The nanobody covered a helical patch on its target, a PD-(D/E)XK nuclease family transposase from Desulfotomaculaceae. The patch mixed leucines and small residues with charged and polar side chains.

Target sequence: MLYLNNLEGKEMEAIAMENPGIKKALTIEQIFLKDKKERRLYELREKAYRDELSALAGARAEGEARGEARGRQEAICKYLEARFGDASLGLQEKVRQYNELEKLDMLINKIYTAASLEEAGAIINGI

Starting nanobody: QVQLQESGGGLVQPGGSLRLSCAASGSVSSILAMGWYRQAPGKQREQVATINKRGKAYYADSVKGRFTISRDNAKNTVYLQMNSLKPEDTAVYYCNAQYDDSYGDWRQSWGQGTQVTVSS

Backbone model:
């Protein structure tokens, strides 16, 4: 969804170049827009529609990434609580500060190697 | 950096009460959690009570219902109210803070400890 308006433009051009029937149809439509005012209004409506779709796609993608980060943070915090108990509460607050999925995935892969709360802290500091 | 100053320990009879205080100074806005640990002679240091920066408190099972941790944000101080004290509560009590240092790294700071003795 995030790429719809930008990819729509590029995909429409690519389809038109590879499909003469579609290219001809697009050209005929442009020819029938004889009034410069009507052509400009058509172009503005199409841009507004594409801008709205792009904004909705961006908001959804941002929310999905945020939810995935929250899920990983929660998994790590539950592990720390199970392994180290309430002594890990400050370290859990630190984990909740990381929102980058790549760093959270690296942390998930490494955190099981910690033998102590201090080692867990060093691993988290190193991300 | 975060520095911790404990106070309030002492000698008390079984069933008595004490209130421990821990004043934090330095980079106090970077504190993620504060808490109390204790160590009795011949035993390992154990967590007693911890409070996170959102104000949620957690307790060791051995002290639930008798001890209360609280925080005064204006004074950057945490308190441990200890009621119904028992001889097995006798220990050195240490204040602990978990915080972000100036590089963004998680660190711990410890107080010097305050003795609590519960004895007839």
């Amino acid at each position: 969804m995030l790429y719809l308006n930008n990819l729509e433009g590029k995909e429409m051009e690519a389809i038109a170049m590879e499909n003469p029937g579609i290219k001809k149809a697009l050209t005929i439509e442009q020819i029938f827009l004889k009034d410069k005012k009507e052509r400009r209004l058509y172009e503005l409506r199409e841009k507004a529609y594409r801008d709205e779709l792009s904004a909705l796609a961006g908001a959804r993608a941002e929310g999905e990434a945020r939810g995935e980060a929250r899920g990983r943070q929660e998994a790590i915090c539950k592990y720390l609580e199970a392994r180290f108990g309430d002594a890990s509460l400050g370290l859990q607050e630190k984990v909740r500060q990381y929102n980058e999925l790549e760093k959270l995935d690296m942390l998930i892969n490494k955190i099981y190697t910690a033998a102590s709360l201090e080692e867990a802290g060093a691993i988290i500091n190193g991300i | 950096q975060v520095q911790l100053q404990e106070s309030g320990g002492g000698l008390v009879q079984p069933g008595g009460s004490l209130r421990l205080s821990c004043a934090a100074s330095g980079s106090v806005s970077s504190i993620l959690a504060m808490g109390w640990y204790r160590q009795a002679p011949g035993k390992q240091r154990e967590q007693v009570a911890t409070i996170n920066k959102r104000g949620k408190a957690y307790y060791a099972d051995s002290v639930k219902g008798r001890f209360t941790i609280s925080r005064d944000n204006a004074k950057n101080t945490v308190y441990l109210q200890m009621n119904s004290l028992k001889p097995e509560d006798t220990a050195v009590y240490y204040c602990n803070a978990q915080y972000d240092d100036s590089y963004g790294d998680w660190r711990q700071s410890w107080g010097q400890g305050t003795q609590v003795t519960v004895s007839s």

Residues are numbered sequentially along each chain, not by an antibody scheme. Nothing here was measured: the structures were computed, and every outcome was inferred from them.

In the starting model, the binder's CDR1 and CDR2 lay against the target between Asp86 and Glu93. CDR3 ran from target Ala87 past Lys94 and Gln97 to a second helical stretch, Leu117 to Asn125. Each trial began from the running best and was compared with it.

## Trial 1: Position 106

The first swap was p.Trp106Met, in CDR3. The tryptophan rested against target Leu91, Lys94, Leu117 and Gly121, and its backbone hydrogen-bonded to Asn125.

The variant ranked far worse and was dropped. It could not be placed reliably on the target. Methionine is hydrophobic but narrow and flexible, and probably could not replace a broad ring spanning both helical stretches.

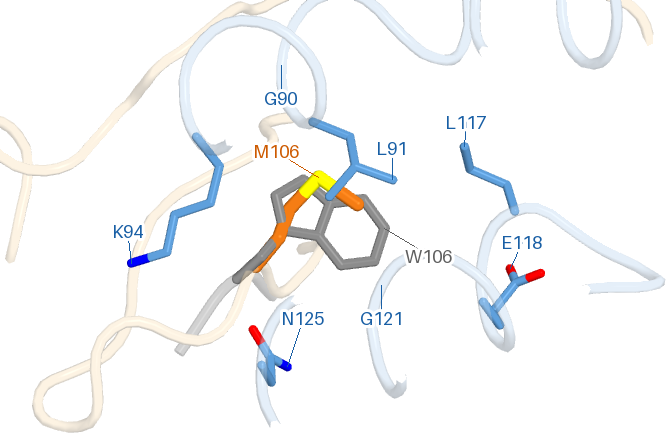
The p.Trp106Met variant is overlaid on the earlier pose near target Leu91, Lys94 and Leu117, with the old side chain gray, the new one orange and target residues blue. Here and below, any dashes link polar atoms that lie close in one sampled model; the text counts only contacts that most of the models share.

## Trial 2: Position 99

Next, p.Tyr99Phe removed a hydroxyl from a CDR3 residue that had no consistent contact with the target.

The ranking hardly moved, and tyrosine stayed. Phenylalanine made no lasting contact either, so the hydroxyl seemed to matter little.

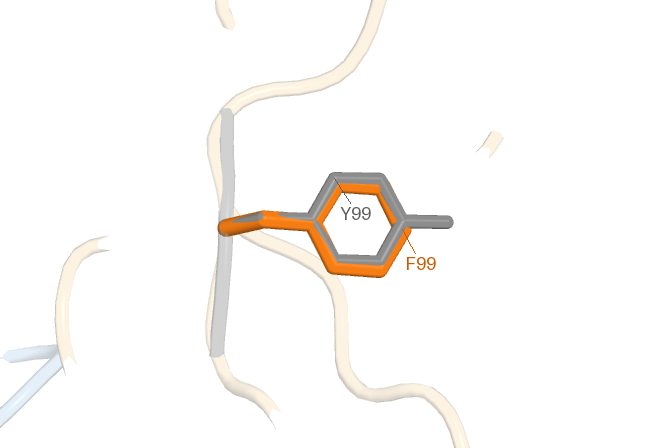
The p.Tyr99Phe swap is shown with no target residue close enough to draw.

## Trial 3: Position 100

The swap p.Asp100Tyr replaced a CDR3 aspartate that formed a salt bridge with target Lys94 and a hydrogen bond with Gln97.

This design ranked worse and was set aside. Tyrosine hydrogen-bonded to the backbone of target Gly90, and the pose shifted. Binder Asp105 took over the salt bridge and Trp106 reached Gly90, but binder Leu32, Ala33 and Tyr37 lost their packing on target Glu93, Leu89 and Ala87, respectively. A bulky neutral ring apparently fitted poorly where a small acid had sat.

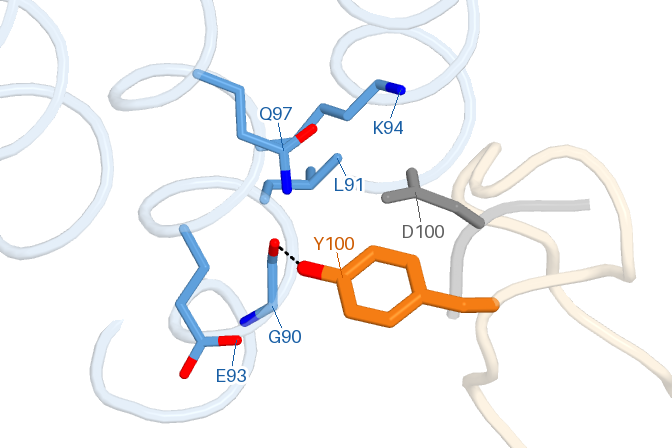
The p.Asp100Tyr swap appears beside target Gly90, Lys94 and Gln97.

## Trial 4: Positions 58, 105 and 107

This trial combined p.Tyr58Trp, p.Asp105Asn and p.Arg107Lys. In CDR2, Tyr58 lay against target Asp86 and Leu89. In CDR3, Asp105 leaned on target Asn125, which Arg107 only grazed.

Together they ranked worse, and none was kept. Trp58 retained the tyrosine's partners and added hydrogen bonds to target Glu81 and Asp86. Asn105 stayed on Asn125, while Lys107 had no regular partner. Other contacts formed nearby, but binder Tyr37 came off target Ala87, and Trp106 came off Lys94. Those losses may have outweighed the gains, though no single swap could be blamed.

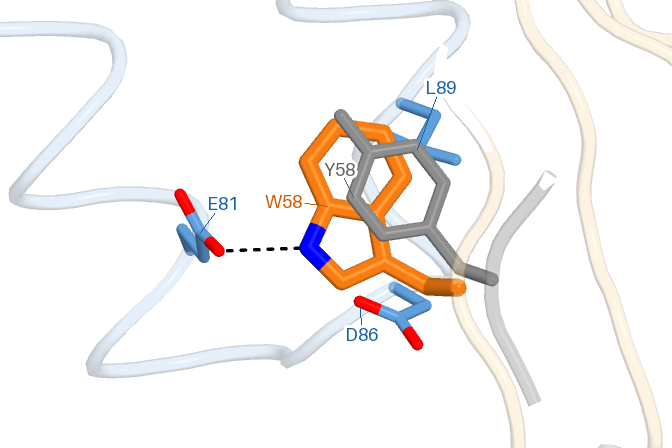
The p.Tyr58Trp swap is drawn with target Glu81, Asp86 and Leu89.

## Trial 5: Position 54

In CDR2, p.Arg54Trp replaced an arginine that made a salt bridge with target Glu93 while sitting near the like charge of target Arg96.

The two designs ranked about level, so arginine remained. Tryptophan hydrogen-bonded to Glu93, and losing an attraction may have been offset by losing a repulsion.

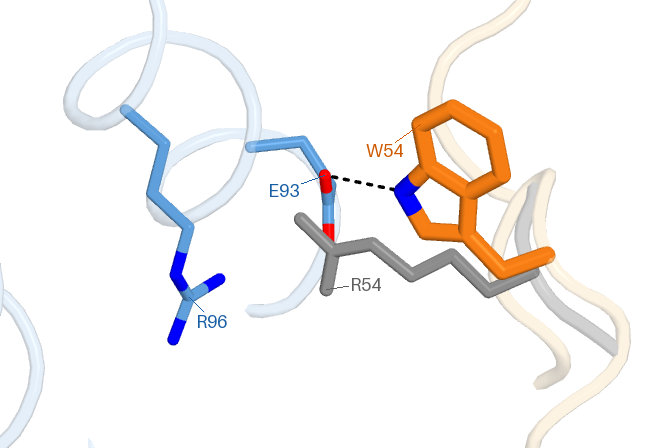
The p.Arg54Trp swap is shown alongside target Glu93 and Arg96.

## Trial 6: Positions 58, 100 and 105

Here p.Tyr58Trp and p.Asp105Asn were joined by p.Asp100Glu. Binder Tyr58 touched target Asp86 and Leu89, Asp105 touched Asn125, and Asp100 paired with Lys94 and Gln97.

The combination ranked worse and was discarded. All three new residues kept the old partners. Glu100 also packed against Lys94, and binder Gln47 gained a hydrogen bond to the backbone of target Ala87. These contacts did not explain the decline. Trp58 was a suspect after trial 4, but was never tested alone.

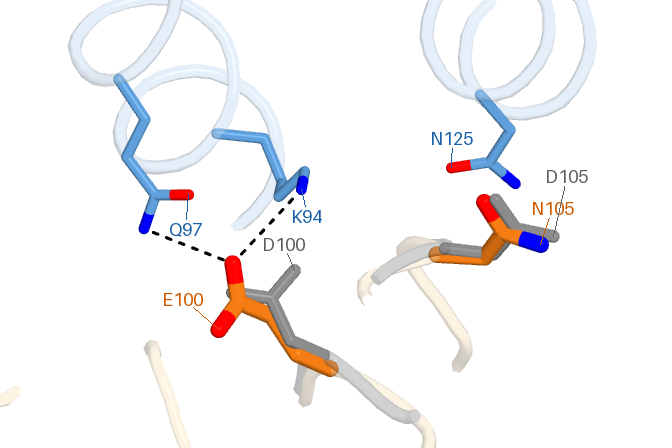
The swaps p.Asp100Glu and p.Asp105Asn appear with target Lys94, Gln97 and Asn125.

## Trial 7: Positions 103 and 105

Within CDR3, p.Tyr103Ser was paired with p.Asp105Asn. Tyr103 had no stable contact with the target, and Asp105 rested on target Asn125.

The pair ranked better, and both swaps entered the running best. Ser103 remained free of steady contacts, Asn105 stayed on Asn125, and binder Leu32 now reached target Lys94. Shedding an unused ring or a charge may have helped the loop settle. The result also made Asn105 a less likely culprit in trials 4 and 6.

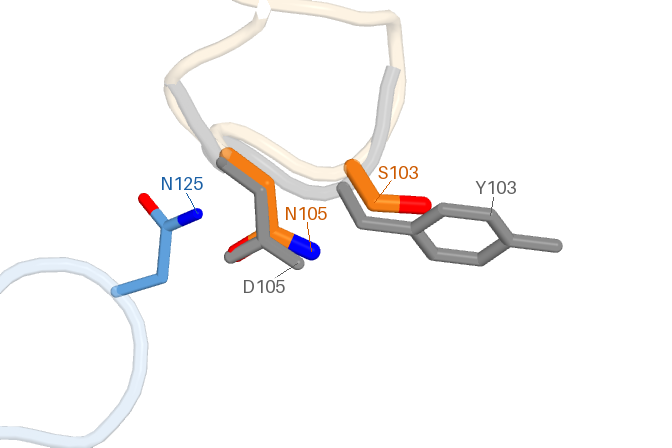
The swaps p.Tyr103Ser and p.Asp105Asn are shown with target Asn125.

## Trial 8: Positions 53, 105 and 108

The swaps were p.Lys53Arg, p.Asn105Gly and p.Gln108Lys. In CDR2, Lys53 brushed target Glu93 and Gln97. In CDR3, Asn105 lay on target Asn125, and Gln108 hydrogen-bonded to Glu118.

Far worse was how this set ranked, and it went no further. No dependable pose emerged. Glycine may have loosened the loop beside Trp106, or lysine may have been a poor stand-in for Gln108 despite the nearby acid. The trial could not separate the effects.

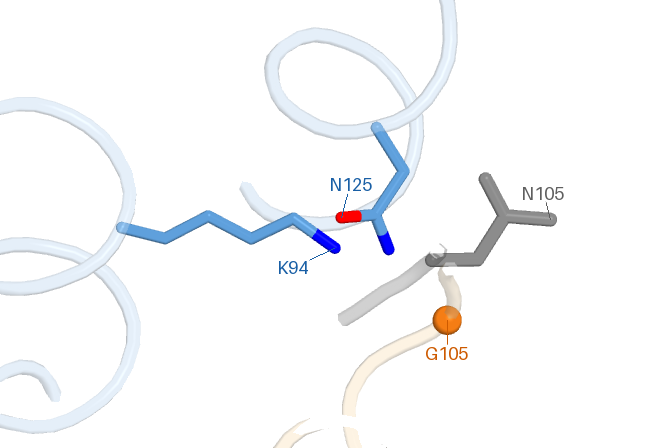
The p.Asn105Gly swap is drawn near target Lys94 and Asn125.

## Trial 9: Position 28

The swap p.Val28Ile slightly enlarged a CDR1 residue with no persistent target contact.

It ranked better and was carried forward. Isoleucine had no steady partner on the target either, although Gln47 in the binder's framework now packed against target Asp86. Any benefit was presumably indirect, perhaps through the shape of CDR1.

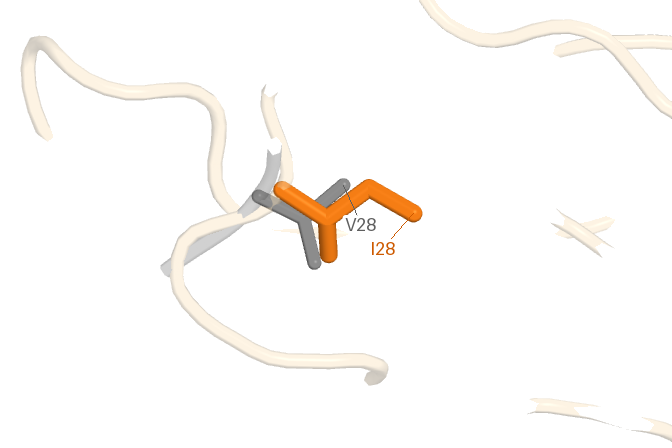
The p.Val28Ile swap appears alone, with no target residue near enough to draw.

## Trial 10: Positions 104 and 106

This trial made p.Gly104Gln and p.Trp106His. The backbone of binder Gly104 hydrogen-bonded to target Lys94. Trp106 held its original contacts and by now also touched target Glu118.

The design ranked far worse, so the running best stood. Its position on the target was uncertain. Histidine's smaller, more polar ring probably suited the leucines poorly, although Gln104 could also have contributed.

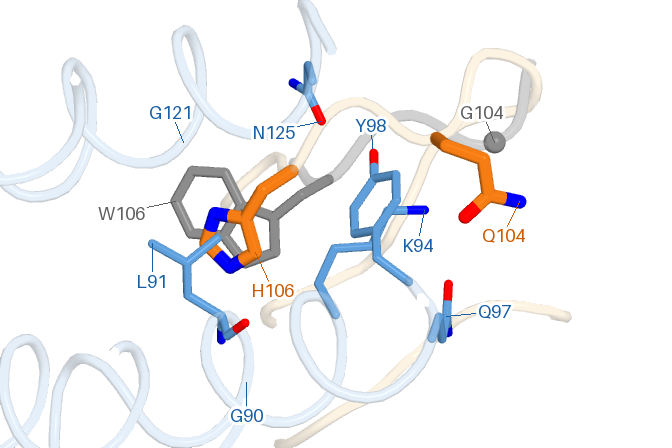
The variant with p.Gly104Gln and p.Trp106His is overlaid on the earlier pose, near target Leu91, Lys94 and Asn125.

## Trial 11: Position 100

The swap p.Asp100Tyr returned on the updated design, where the aspartate still paired with target Lys94 and Gln97.

This time it ranked far worse, and was again rejected. The model found no convincing placement. With Asn at binder position 105, the aspartate that had taken over the salt bridge in trial 3 was gone, which might explain the steeper fall.

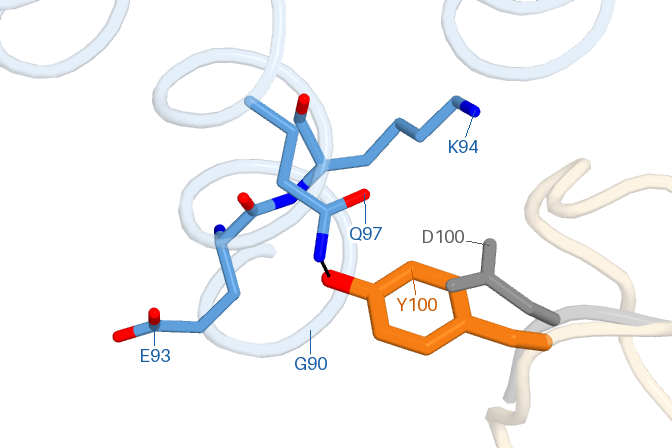
The p.Asp100Tyr swap is shown among target Glu93, Lys94 and Gln97.

## Trial 12: Positions 57, 102 and 104

The swap p.Ala57Ile in CDR2 came with p.Ser102Ile and p.Gly104Asn in CDR3. Ala57 and Ser102 had no regular target partners, while Gly104 bonded to target Lys94 through its backbone.

The trio ranked better and became part of the running best. Neither isoleucine made a lasting contact. Asn104 kept the backbone bond and added a side-chain hydrogen bond to Lys94, and binder Gln47 bonded to the backbone of target Asp86 and Ala87. The extra polar contacts offered a plausible reason, but no swap could claim the credit alone.

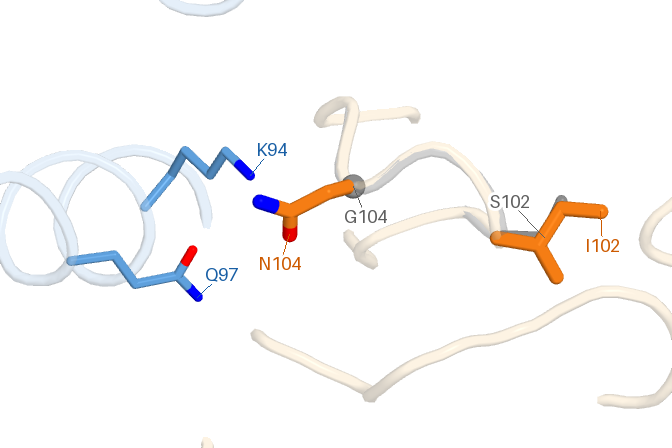
The swaps p.Gly104Asn and p.Ser102Ile are drawn with target Lys94 and Gln97.

## Trial 13: Position 32

In CDR1, p.Leu32Ile altered a residue nestled against target Gly90, Glu93 and Lys94.

Small as the swap was, it ranked far worse, and leucine was retained. Isoleucine kept Gly90 and Glu93 but missed Lys94. Binder Trp106 also lost its packing on that lysine, while Asp100 moved against it. Isoleucine branches closer to the backbone, which may have disturbed the fit around Lys94.

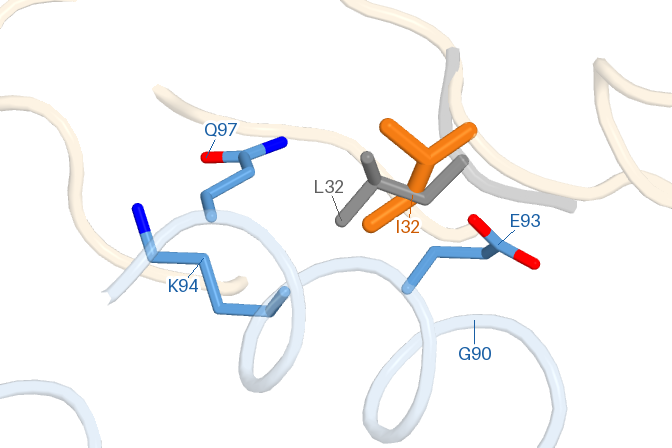
The p.Leu32Ile swap appears beside target Gly90, Glu93 and Lys94.

## Trial 14: Positions 100 and 106

The swaps p.Asp100Gln and p.Trp106Gln removed the acid paired with target Lys94 and Gln97, along with the ring lying across Leu91, Lys94, Leu117, Glu118 and Gly121.

The result ranked far worse and was not adopted. No trustworthy complex was predicted. Glutamine offered neither a negative charge nor a broad hydrophobic face, and either loss could have been responsible.

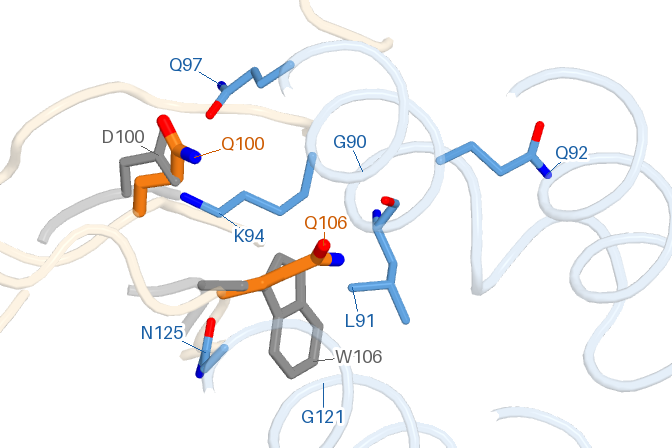
The variant with p.Asp100Gln and p.Trp106Gln is overlaid on the earlier pose, near target Leu91, Lys94 and Gln97.

## Trial 15: Positions 54, 106 and 107

This trial combined p.Arg54Tyr, p.Trp106Phe and p.Arg107Lys. Binder Arg54 lay against target Arg96 and formed its salt bridge with Glu93. Trp106 spanned both helical stretches, and Arg107 skimmed target Asn125.

The variant ranked worse, leaving the running best unchanged. Tyr54 touched only Glu93, and Lys107 had no steady contact. Phe106 kept target Leu91, Lys94, Gly121 and the backbone bond to Asn125, but fell short of Leu117 and Glu118. Binder Gln108 also lost its bond to Glu118. The smaller ring seemed to preserve the pose while covering less of the second stretch, though the other swaps may have shared the cost.

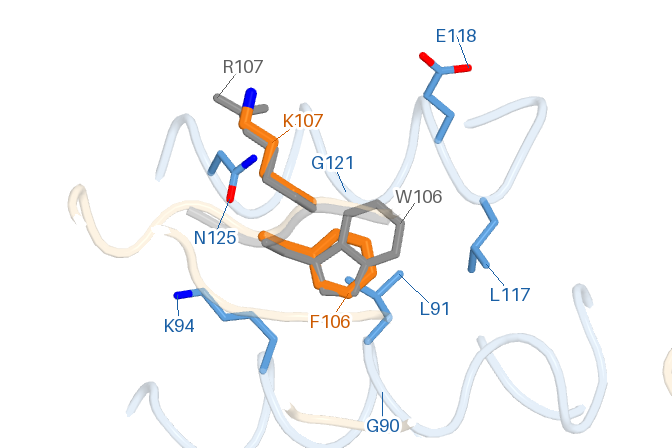
The swaps p.Trp106Phe and p.Arg107Lys are shown with target Leu91, Leu117, Glu118 and Asn125.

## What this target wanted

The best design overall came from trial 12 and carried p.Val28Ile, p.Ala57Ile, p.Ser102Ile, p.Tyr103Ser, p.Gly104Asn and p.Asp105Asn. It ranked far better than the start, with a confidently predicted interface.

Final nanobody: QVQLQESGGGLVQPGGSLRLSCAASGSISSILAMGWYRQAPGKQREQVATINKRGKIYYADSVKGRFTISRDNAKNTVYLQMNSLKPEDTAVYYCNAQYDDISNNWRQSWGQGTQVTVSS

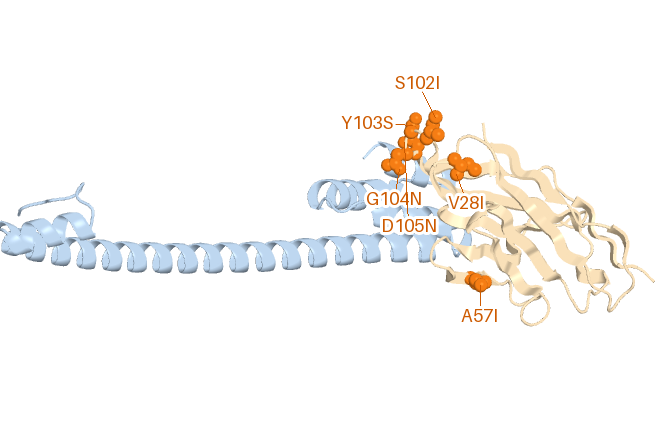
The whole final complex is shown with the target pale blue, the binder pale orange and the side chains that differ from the start as orange spheres.

The predictions favored a binder gathered around target Lys94, with leucine at position 32 packing against it and a short acid at 100 pairing with its charge. Asparagine at 104 added a hydrogen bond there, though its benefit was never isolated. At 106 they favored tryptophan, whose broad ring reached from target Leu91 and Lys94 to Leu117 and Gly121.

Polar binder residues supported this center: Gln98 and Gln47 bonded to the target backbone, Asn52 and Arg54 met Glu93, Asn105 rested on Asn125, and Gln108 bonded to Glu118. Their individual importance was less certain, and position 54 tolerated tryptophan. Positions without steady contacts were also worth varying, as Ile28 showed.

The predictions argued against isoleucine at 32, tyrosine at 100 and smaller side chains at 106. More tentatively, they disfavored tryptophan at 58, even when it brought extra contacts.